The binder covered a patch of a bacterial allophanate hydrolase C-terminal domain-containing protein made up largely of two loops, one running into a short helix, with the target's C-terminal helix alongside. Alanine, leucine and proline side chains made much of this surface nonpolar. All structures and effects on binding described here were computed, and none was measured.

Target sequence: MTYQEILLAVCGAHLSGMALNHQLTGLGAELRETTTTAADYQLYALNDLAPPRPGLQRVAEGTGHAIEVEIWALSPAAFGAFVAAIPVPMAIGMNRLIDGRWVKGFVAEPIALGQAEDISRSGGWRGYCAALTHSNGEMK

The starting design was a 76-residue, three-helix minibinder: SSRAARALALFNLAGQLIEEIREDDPEAADRLMALFDEATDSLSRRNYASREEMVEFMLEQFAKVRAAIEEYRRRQ

The two are predicted to dock like this:
């Protein structure tokens, strides 16, 4: 057998401890690494979607932010099942990591970004969501 | 925007609470997660006449999931 694992970068609700992480672990995916993208990205909150999702966009080198990602390992079958379930306007493209590697990962279709809130200063979706929880005062 | 932020917070909280339940009762967590996934899927299948309608529907769906979690906890 020559099957090899496929590495996938996630930056949103699939992060460990976040609400949809079970969609990875339920397919037998394993966390390999927590890191960031290169400082070449903008992160957006796609608040017109239900539920809201992060949109990751690569921008001109040196004009972006490093965004938190996790690298998960999936079998080819798990990867196919996961990708088949990805909703509009999300897609799988390539994410450049801070150490220079290119890994398959989420990107947002450009049409979704036009009026989206730029949340790059949060450094990632986990931090953005935590800040929302504190400012609302509605957590347990 | 504060209602949309509340909807996102409730989405995240529901996932967190279900994972806390899993430590003691994996079967209950699986049932609650199925409700959570059904609620999440229903959001993408609906056409919204406005952003306000979308936010209200999100709040409704995640309130139902939260109520199921609280009912489970009440019975413990």
């Amino acid at each position: 057998m020559t099957y090899q694992e496929i590495l996938l970068a996630v930056c949103g609700a699939h992060l460990s401890g976040m609400a949809l992480n079970h969609q990875l672990t339920g397919l037998g995916a394993e966390l390999r690494e927590t890191t960031t993208t290169a400082a070449d990205y903008q992160l957006y909150a796609l608040n017109d979607l239900a539920p809201p999702r992060p949109g990751l966009q690569r921008v001109a080198e040196g004009t972006g932010h490093a965004i938190e990602v996790e690298i998960w390992a999936l079998s080819p079958a798990a990867f196919g099942a996961f990708v088949a379930a990805i909703p509009v306007p999300m897609a799988i493209g390539m994410n450049r990591l801070i150490d220079g590697r290119w890994v398959k990962g989420f990107v947002a279709e450009p049409i979704a970004l036009g009026q989206a809130e730029d949340i790059s200063r949060s450094g990632g979706w986990r931090g953005y969501c935590a800040a929302l929880t504190h400012s609302n005062g509605e957590m347990k | 925007s504060s209602r949309a932020a509340r909807a996102l917070a409730l989405f995240n909280l529901a996932g967190q609470l279900i994972e806390e339940i899993r430590e003691d009762d994996p079967e209950a967590a699986d049932r609650l997660m199925a409700l959570f996934d059904e609620a999440t899927d229903s959001l993408s299948r609906r056409n919204y006449a406005s952003r306000e309608e979308m936010v209200e529907f999100m709040l409704e769906q995640f309130a139902k999931v939260r109520a199921a979690i609280e009912e489970y906890r009440r019975r413990q």

Binder helix 1 reached the target's C-terminal helix and the loop around A19, helix 2 passed target H22, and helix 3 lay against the target loop from D48 to P52. Mutations always refer to the binder. Each mutant was built on, and compared with, the reference, meaning the best design up to that point.

Engineered into the starting design, R6K/F11A was predicted to loosen binding greatly. Both positions lay in helix 1. F11 had nestled among target A13, A19, L20 and P51, whereas alanine only grazed A19, and lysine did not keep the salt bridge from R6 to target E138. Removing a ring from a nonpolar hollow seemed the likelier cause, though the mutations were not separated.

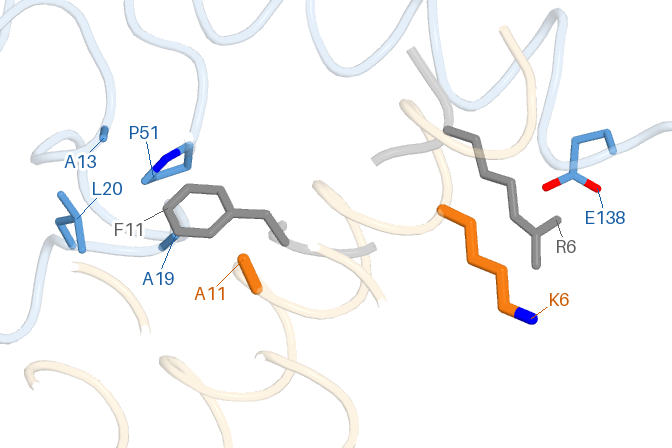
R6K/F11A beside target A13, A19, L20, P51 and E138, with old side chains in gray, new ones in orange and target residues in blue. Throughout, dashed lines are the polar contacts of just the one model drawn; the text counts only contacts that most of the models share.

Where M33I was made in helix 2, the predicted affinity slipped. Isoleucine rested against target H22 just as methionine had, so the contacts did not explain the loss.

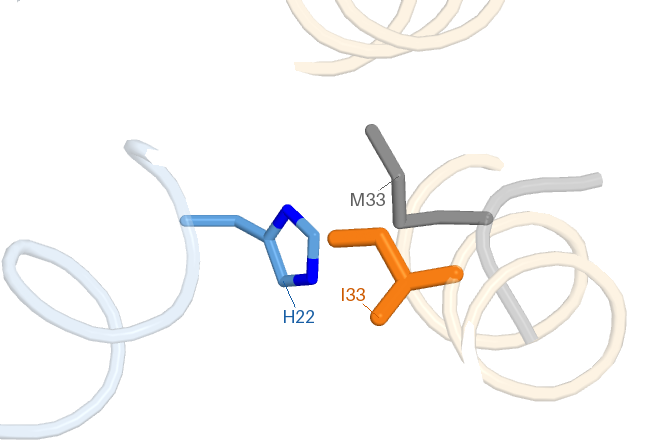
M33I with target H22.

Swapping in Y48E left a weaker binder in the prediction. The tyrosine, in the loop between binder helices 2 and 3, had leaned on target A50. Glutamate found no lasting partner, and binder F11 and F36 lost touch with target A13 and H22, respectively. A carboxylate was presumably a poor substitute for a ring beside an alanine methyl group.

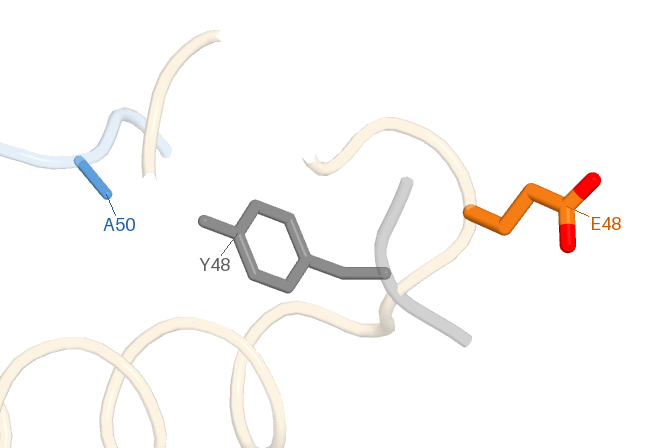
Y48E with target A50.

As far as predicted binding went, E20D/Y48D was strongly detrimental. Position 20, in helix 1, made no consistent target contact with either side chain. Aspartate at 48 gave up target A50, and binder M54 came away from target D48 and L49. This echoed the glutamate result, although E20D may have added to the cost.

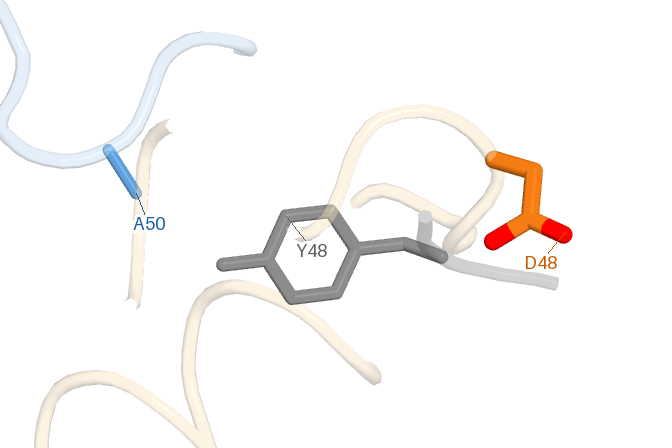
Y48D with target A50.

Introduced into the binder, S44D/Y48F severely compromised the computed affinity. S44 in helix 2 had only brushed target A50, and the aspartate formed a salt bridge with target R53. Phenylalanine, however, did not hold the tyrosine's contact with A50, and binder helix 1 lost contacts with target A13, E138 and M139. A new ion pair was evidently no guarantee of a better interface.

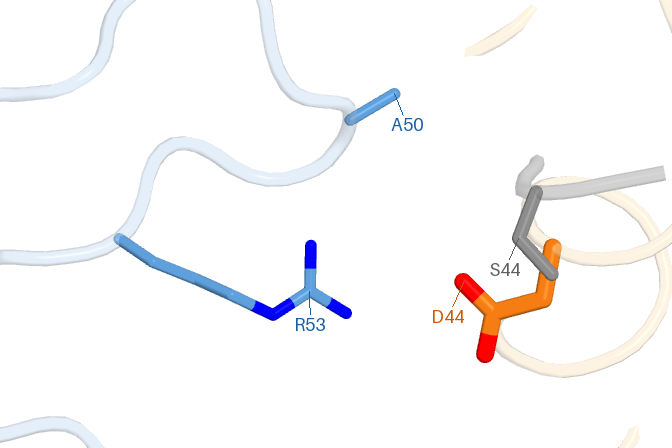
S44D with target A50 and R53.

G15A/L43V tightened predicted binding and became the new reference. In helix 1, alanine settled against target A19, which glycine had scarcely reached. In helix 2, valine kept the leucine's contact with target A50 and added P51. A few contacts elsewhere lapsed, including that of binder F11 with target A13. Small nonpolar groups plausibly suited both sites, and alanine also favors a helix more than glycine does, but neither mutation could be credited alone.

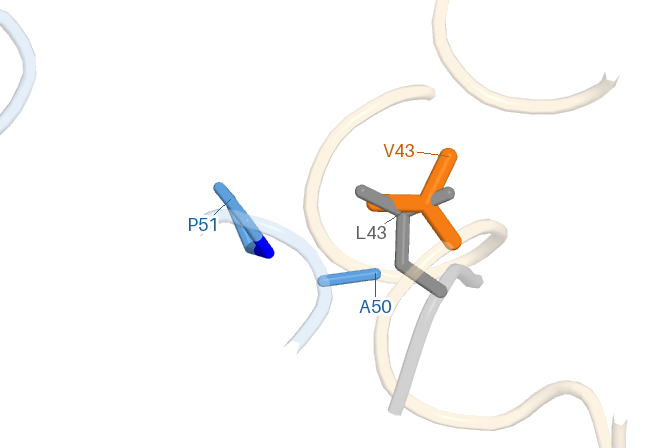
L43V with target A50 and P51.

With D37Y in helix 2, the modelled affinity fell steeply. Aspartate had hydrogen-bonded to target H22, whereas tyrosine simply lay against it, and the binder shifted on the target. Binder D41 took over the hydrogen bond, but F11 lost target A19, L20 and P51. The bulky ring seemed to be accommodated only at the expense of the nonpolar center.

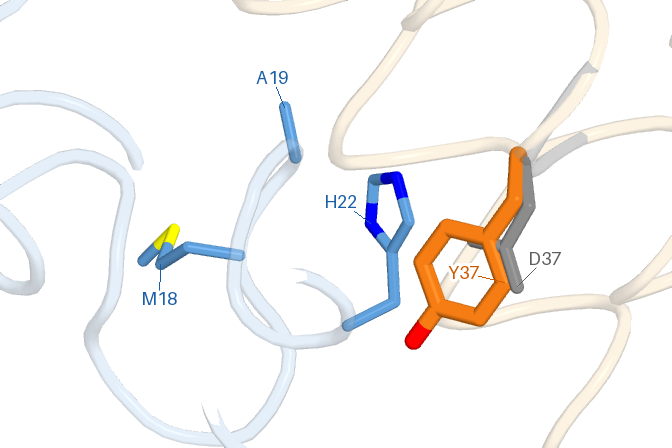
D37Y with target M18, A19 and H22, the old binder laid onto the new pose.

Swapping in M33Y gave a much weaker predicted binder. Tyrosine still met target H22, but the binder again moved, taking F11 off target A19 and L20 and V43 off target P51. Since isoleucine had also fared poorly, this site may have needed the slim, flexible chain of methionine.

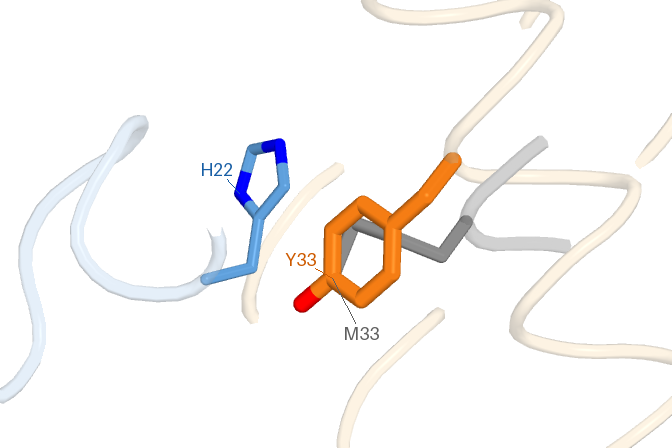
M33Y with target H22.

For computed binding, F11Q/A68E was highly detrimental. Glutamine kept target A19 but lost L20 and P51, and the salt bridge from binder R51 to target D48 disappeared. Position 68, in helix 3, stayed clear of the target before and after. A polar amide probably filled the hollow poorly, though an indirect effect of A68E could not be excluded.

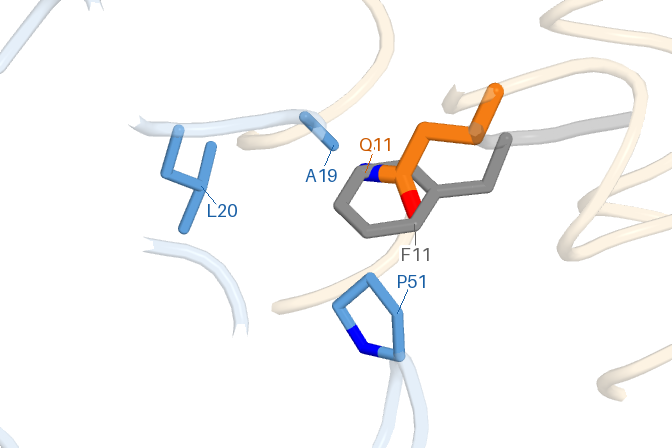
F11Q with target A19, L20 and P51.

Introduced together, R6A/Y48F improved the predicted affinity, and this mutant became the reference. By now R6 only skimmed target M139, and alanine made a similarly faint contact with target N136. Phenylalanine touched target A50 more lightly than tyrosine had. Binder N12 gained a hydrogen bond to the backbone of target A19, which might have helped, but the mutated side chains offered no clear explanation. Y48F had thus appeared in both a loss and a gain, leaving its own effect unresolved.

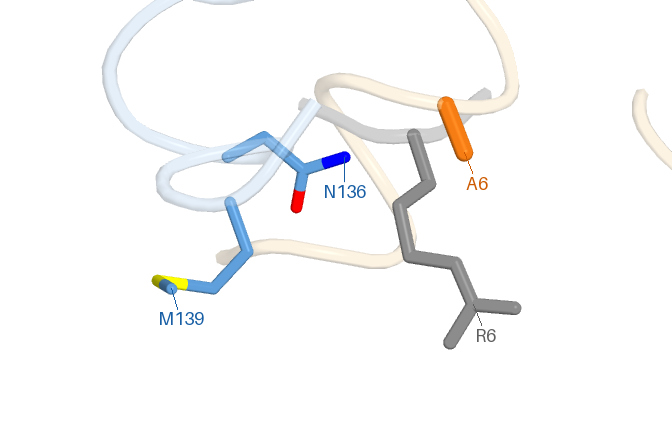
R6A with target N136 and M139.

Engineered into this reference, A9L/F11I loosened predicted binding sharply. In helix 1, leucine spread over target L132, T133 and N136, where alanine had just reached T133. Isoleucine retained target P51 but lost A19 and L20, and the hydrogen bond from binder N12 went too. This suggested that being nonpolar was not enough at position 11, and that added contact with the target's helix could not compensate.

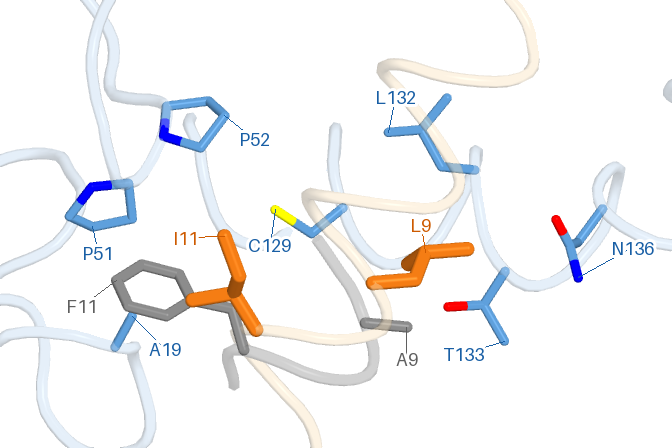
A9L/F11I with target A19, P51, L132, T133 and N136.

Where S2R/F36H was made, the computed affinity was essentially preserved, and the reference was kept. Near the start of helix 1, arginine brushed target N136, G137 and E138, where serine had brushed only N136. In helix 2, F36 had lain against target A19 and H22, while histidine only grazed A19. A flat ring may have been an adequate stand-in, or the two mutations may have offset each other.

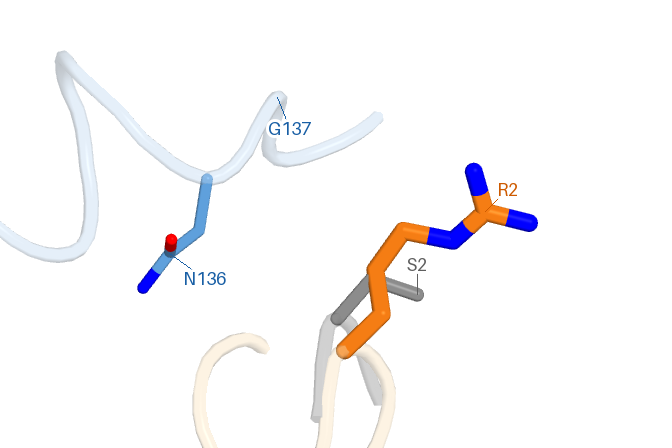
S2R with target N136 and G137.

Swapping in F11Q alone left a weaker predicted binder. As before, glutamine held target A19 and let go of L20 and P51. This mutant isolated the cost of replacing the ring, supporting the idea that the hollow needed a broad nonpolar surface.

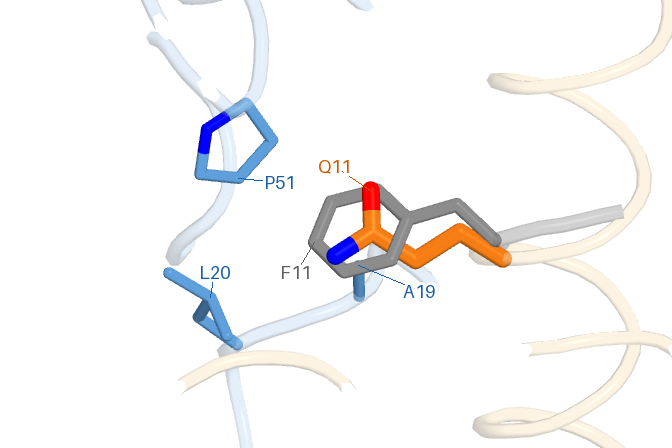
F11Q with target A19, L20 and P51.

As far as predicted binding went, F11W was beneficial, and it was carried into the reference. Tryptophan kept target A19, L20 and P51 and also reached A13. Around it, binder N12 gained contact with target M18, and binder M54 with target P52. The larger indole apparently filled the hollow more completely than a phenyl ring.

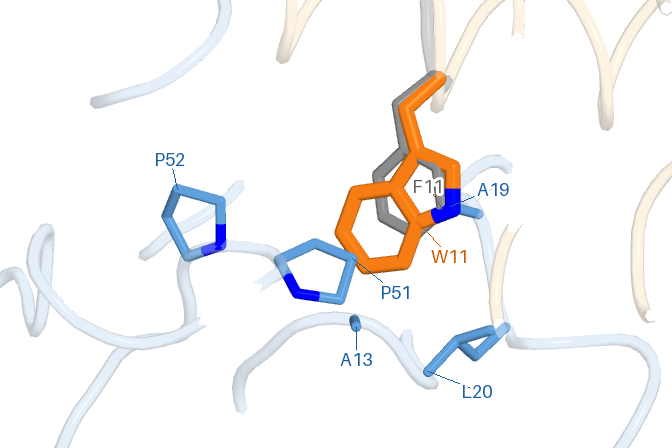
F11W with target A13, A19, L20, P51 and P52.

Introduced next, S2G left the modelled affinity about the same and was not retained. Serine had rested against target M139 in this reference, and glycine made no persistent contact. That peripheral interaction seemed to contribute little.

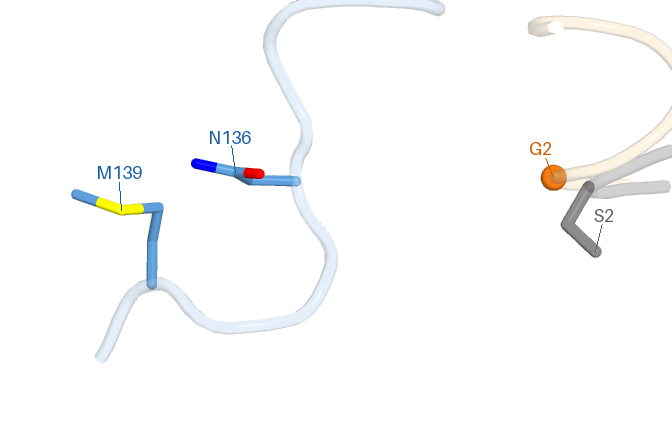
S2G with target N136 and M139.

The W11H/M58Q pair was predicted to loosen binding drastically. Histidine held only target P51, giving up A13, A19 and L20. In helix 3, M58 had sat against target P51 and P52, whereas glutamine merely skimmed L49, A50 and P52. Binder T40, V43 and S44 also lost contacts with this target loop. Both mutations put polar groups against nonpolar surface, so either could have been responsible.

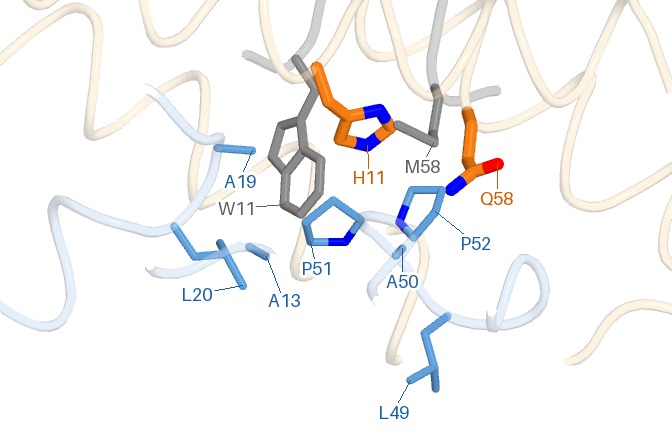
W11H/M58Q with target A13, A19, L20, A50, P51 and P52.

Where F36K was made, the predicted affinity dropped a long way. Lysine kept neither of the ring's contacts with target A19 and H22, and the binder slid into another pose, with W11 leaving target A13, L20 and P51. Given the tolerated histidine mutant, a ring at 36 may have mattered more for seating the binder than for its direct contacts.

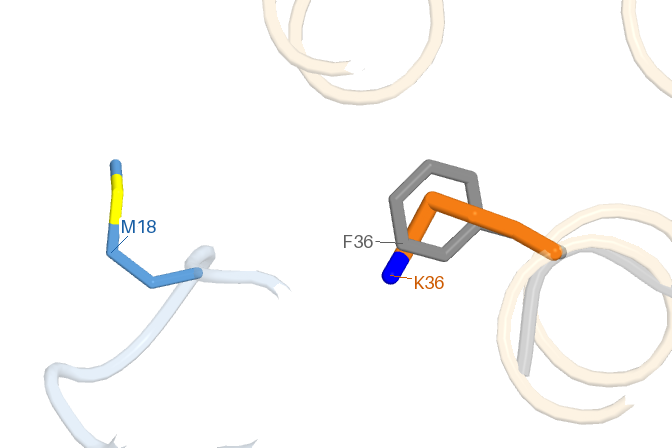
F36K with target M18, the old binder laid onto the new pose.

Swapping in A15V/F48M left a far weaker binder in the prediction. Binder A15 had abutted target A19, and binder F48 target A50, but the mutant could not be placed reliably, so its contacts were unknown. Valine might have crowded a tight site, or the loop might have needed its ring.

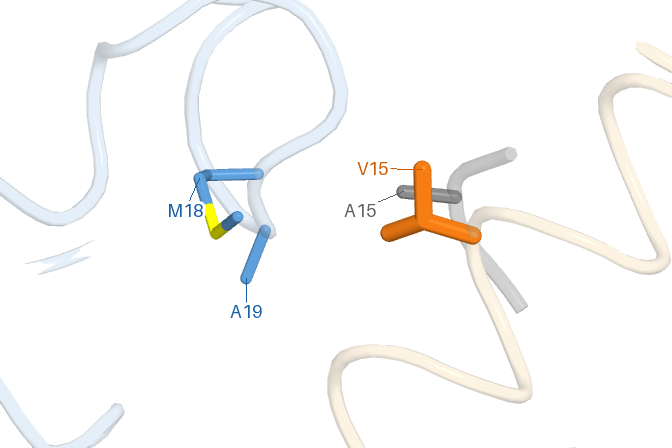
A15V with target M18 and A19.

In terms of computed binding, N12L/F36M was very detrimental. N12 in helix 1 had touched target M18 and hydrogen-bonded to the backbone of A19. Leucine, which cannot make that side-chain bond, lay instead against target C129, L132 and T133. Methionine lost target A19 and H22, the binder shifted, and W11 parted from target A13, L20 and P51. The resemblance to F36K pointed to the missing ring, though the lost hydrogen bond could also have contributed.

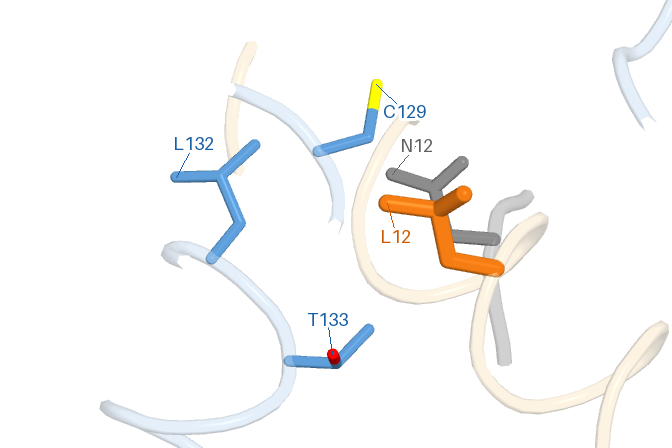
N12L with target C129, L132 and T133, the old binder laid onto the new pose.

The best design overall carried R6A/F11W/G15A/L43V/Y48F. It had a confidently modelled interface and was predicted to bind far better than the starting design.

Its sequence was: SSRAAAALALWNLAAQLIEEIREDDPEAADRLMALFDEATDSVSRRNFASREEMVEFMLEQFAKVRAAIEEYRRRQ

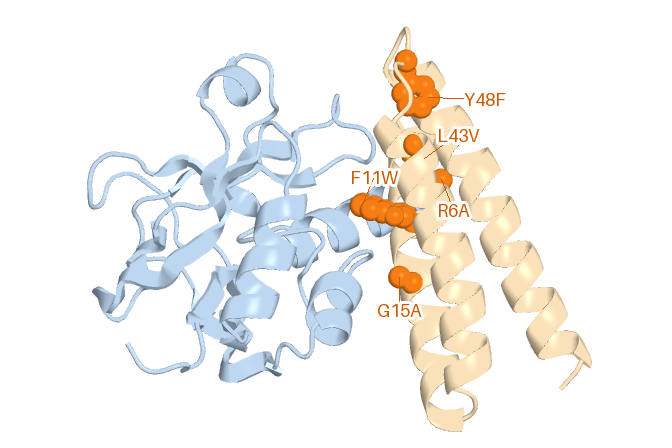
The whole final complex, with the target in pale blue, the binder in pale orange and side chains that differ from the start as orange spheres.

Above all, the predictions favored a large aromatic side chain at binder position 11, set among target A13, A19, L20 and P51. Tryptophan did best and phenylalanine next, while every mutant with a smaller or polar residue there lost ground. Nearby, the favored design had a small alanine at 15 against target A19 and an asparagine at 12 bonding to that residue's backbone, although neither was tested alone.

Around target H22, the predictions preferred methionine at binder position 33, a ring at 36 and a hydrogen-bonding aspartate at 37. The target's A50 to P52 stretch was best met by a mostly nonpolar face of binder V43, F48, M54 and M58, with S44 bonding to the backbone. Binder A5 and L8 covered the target's C-terminal helix, while position 2 was permissive and the arginine at 6 was dispensable.

The changes to avoid were acids at binder position 48, tyrosine at 33 or 37, and a flexible chain in place of the ring at 36. New contacts at the rim did not rescue any mutant that had loosened its hold on the central hollow.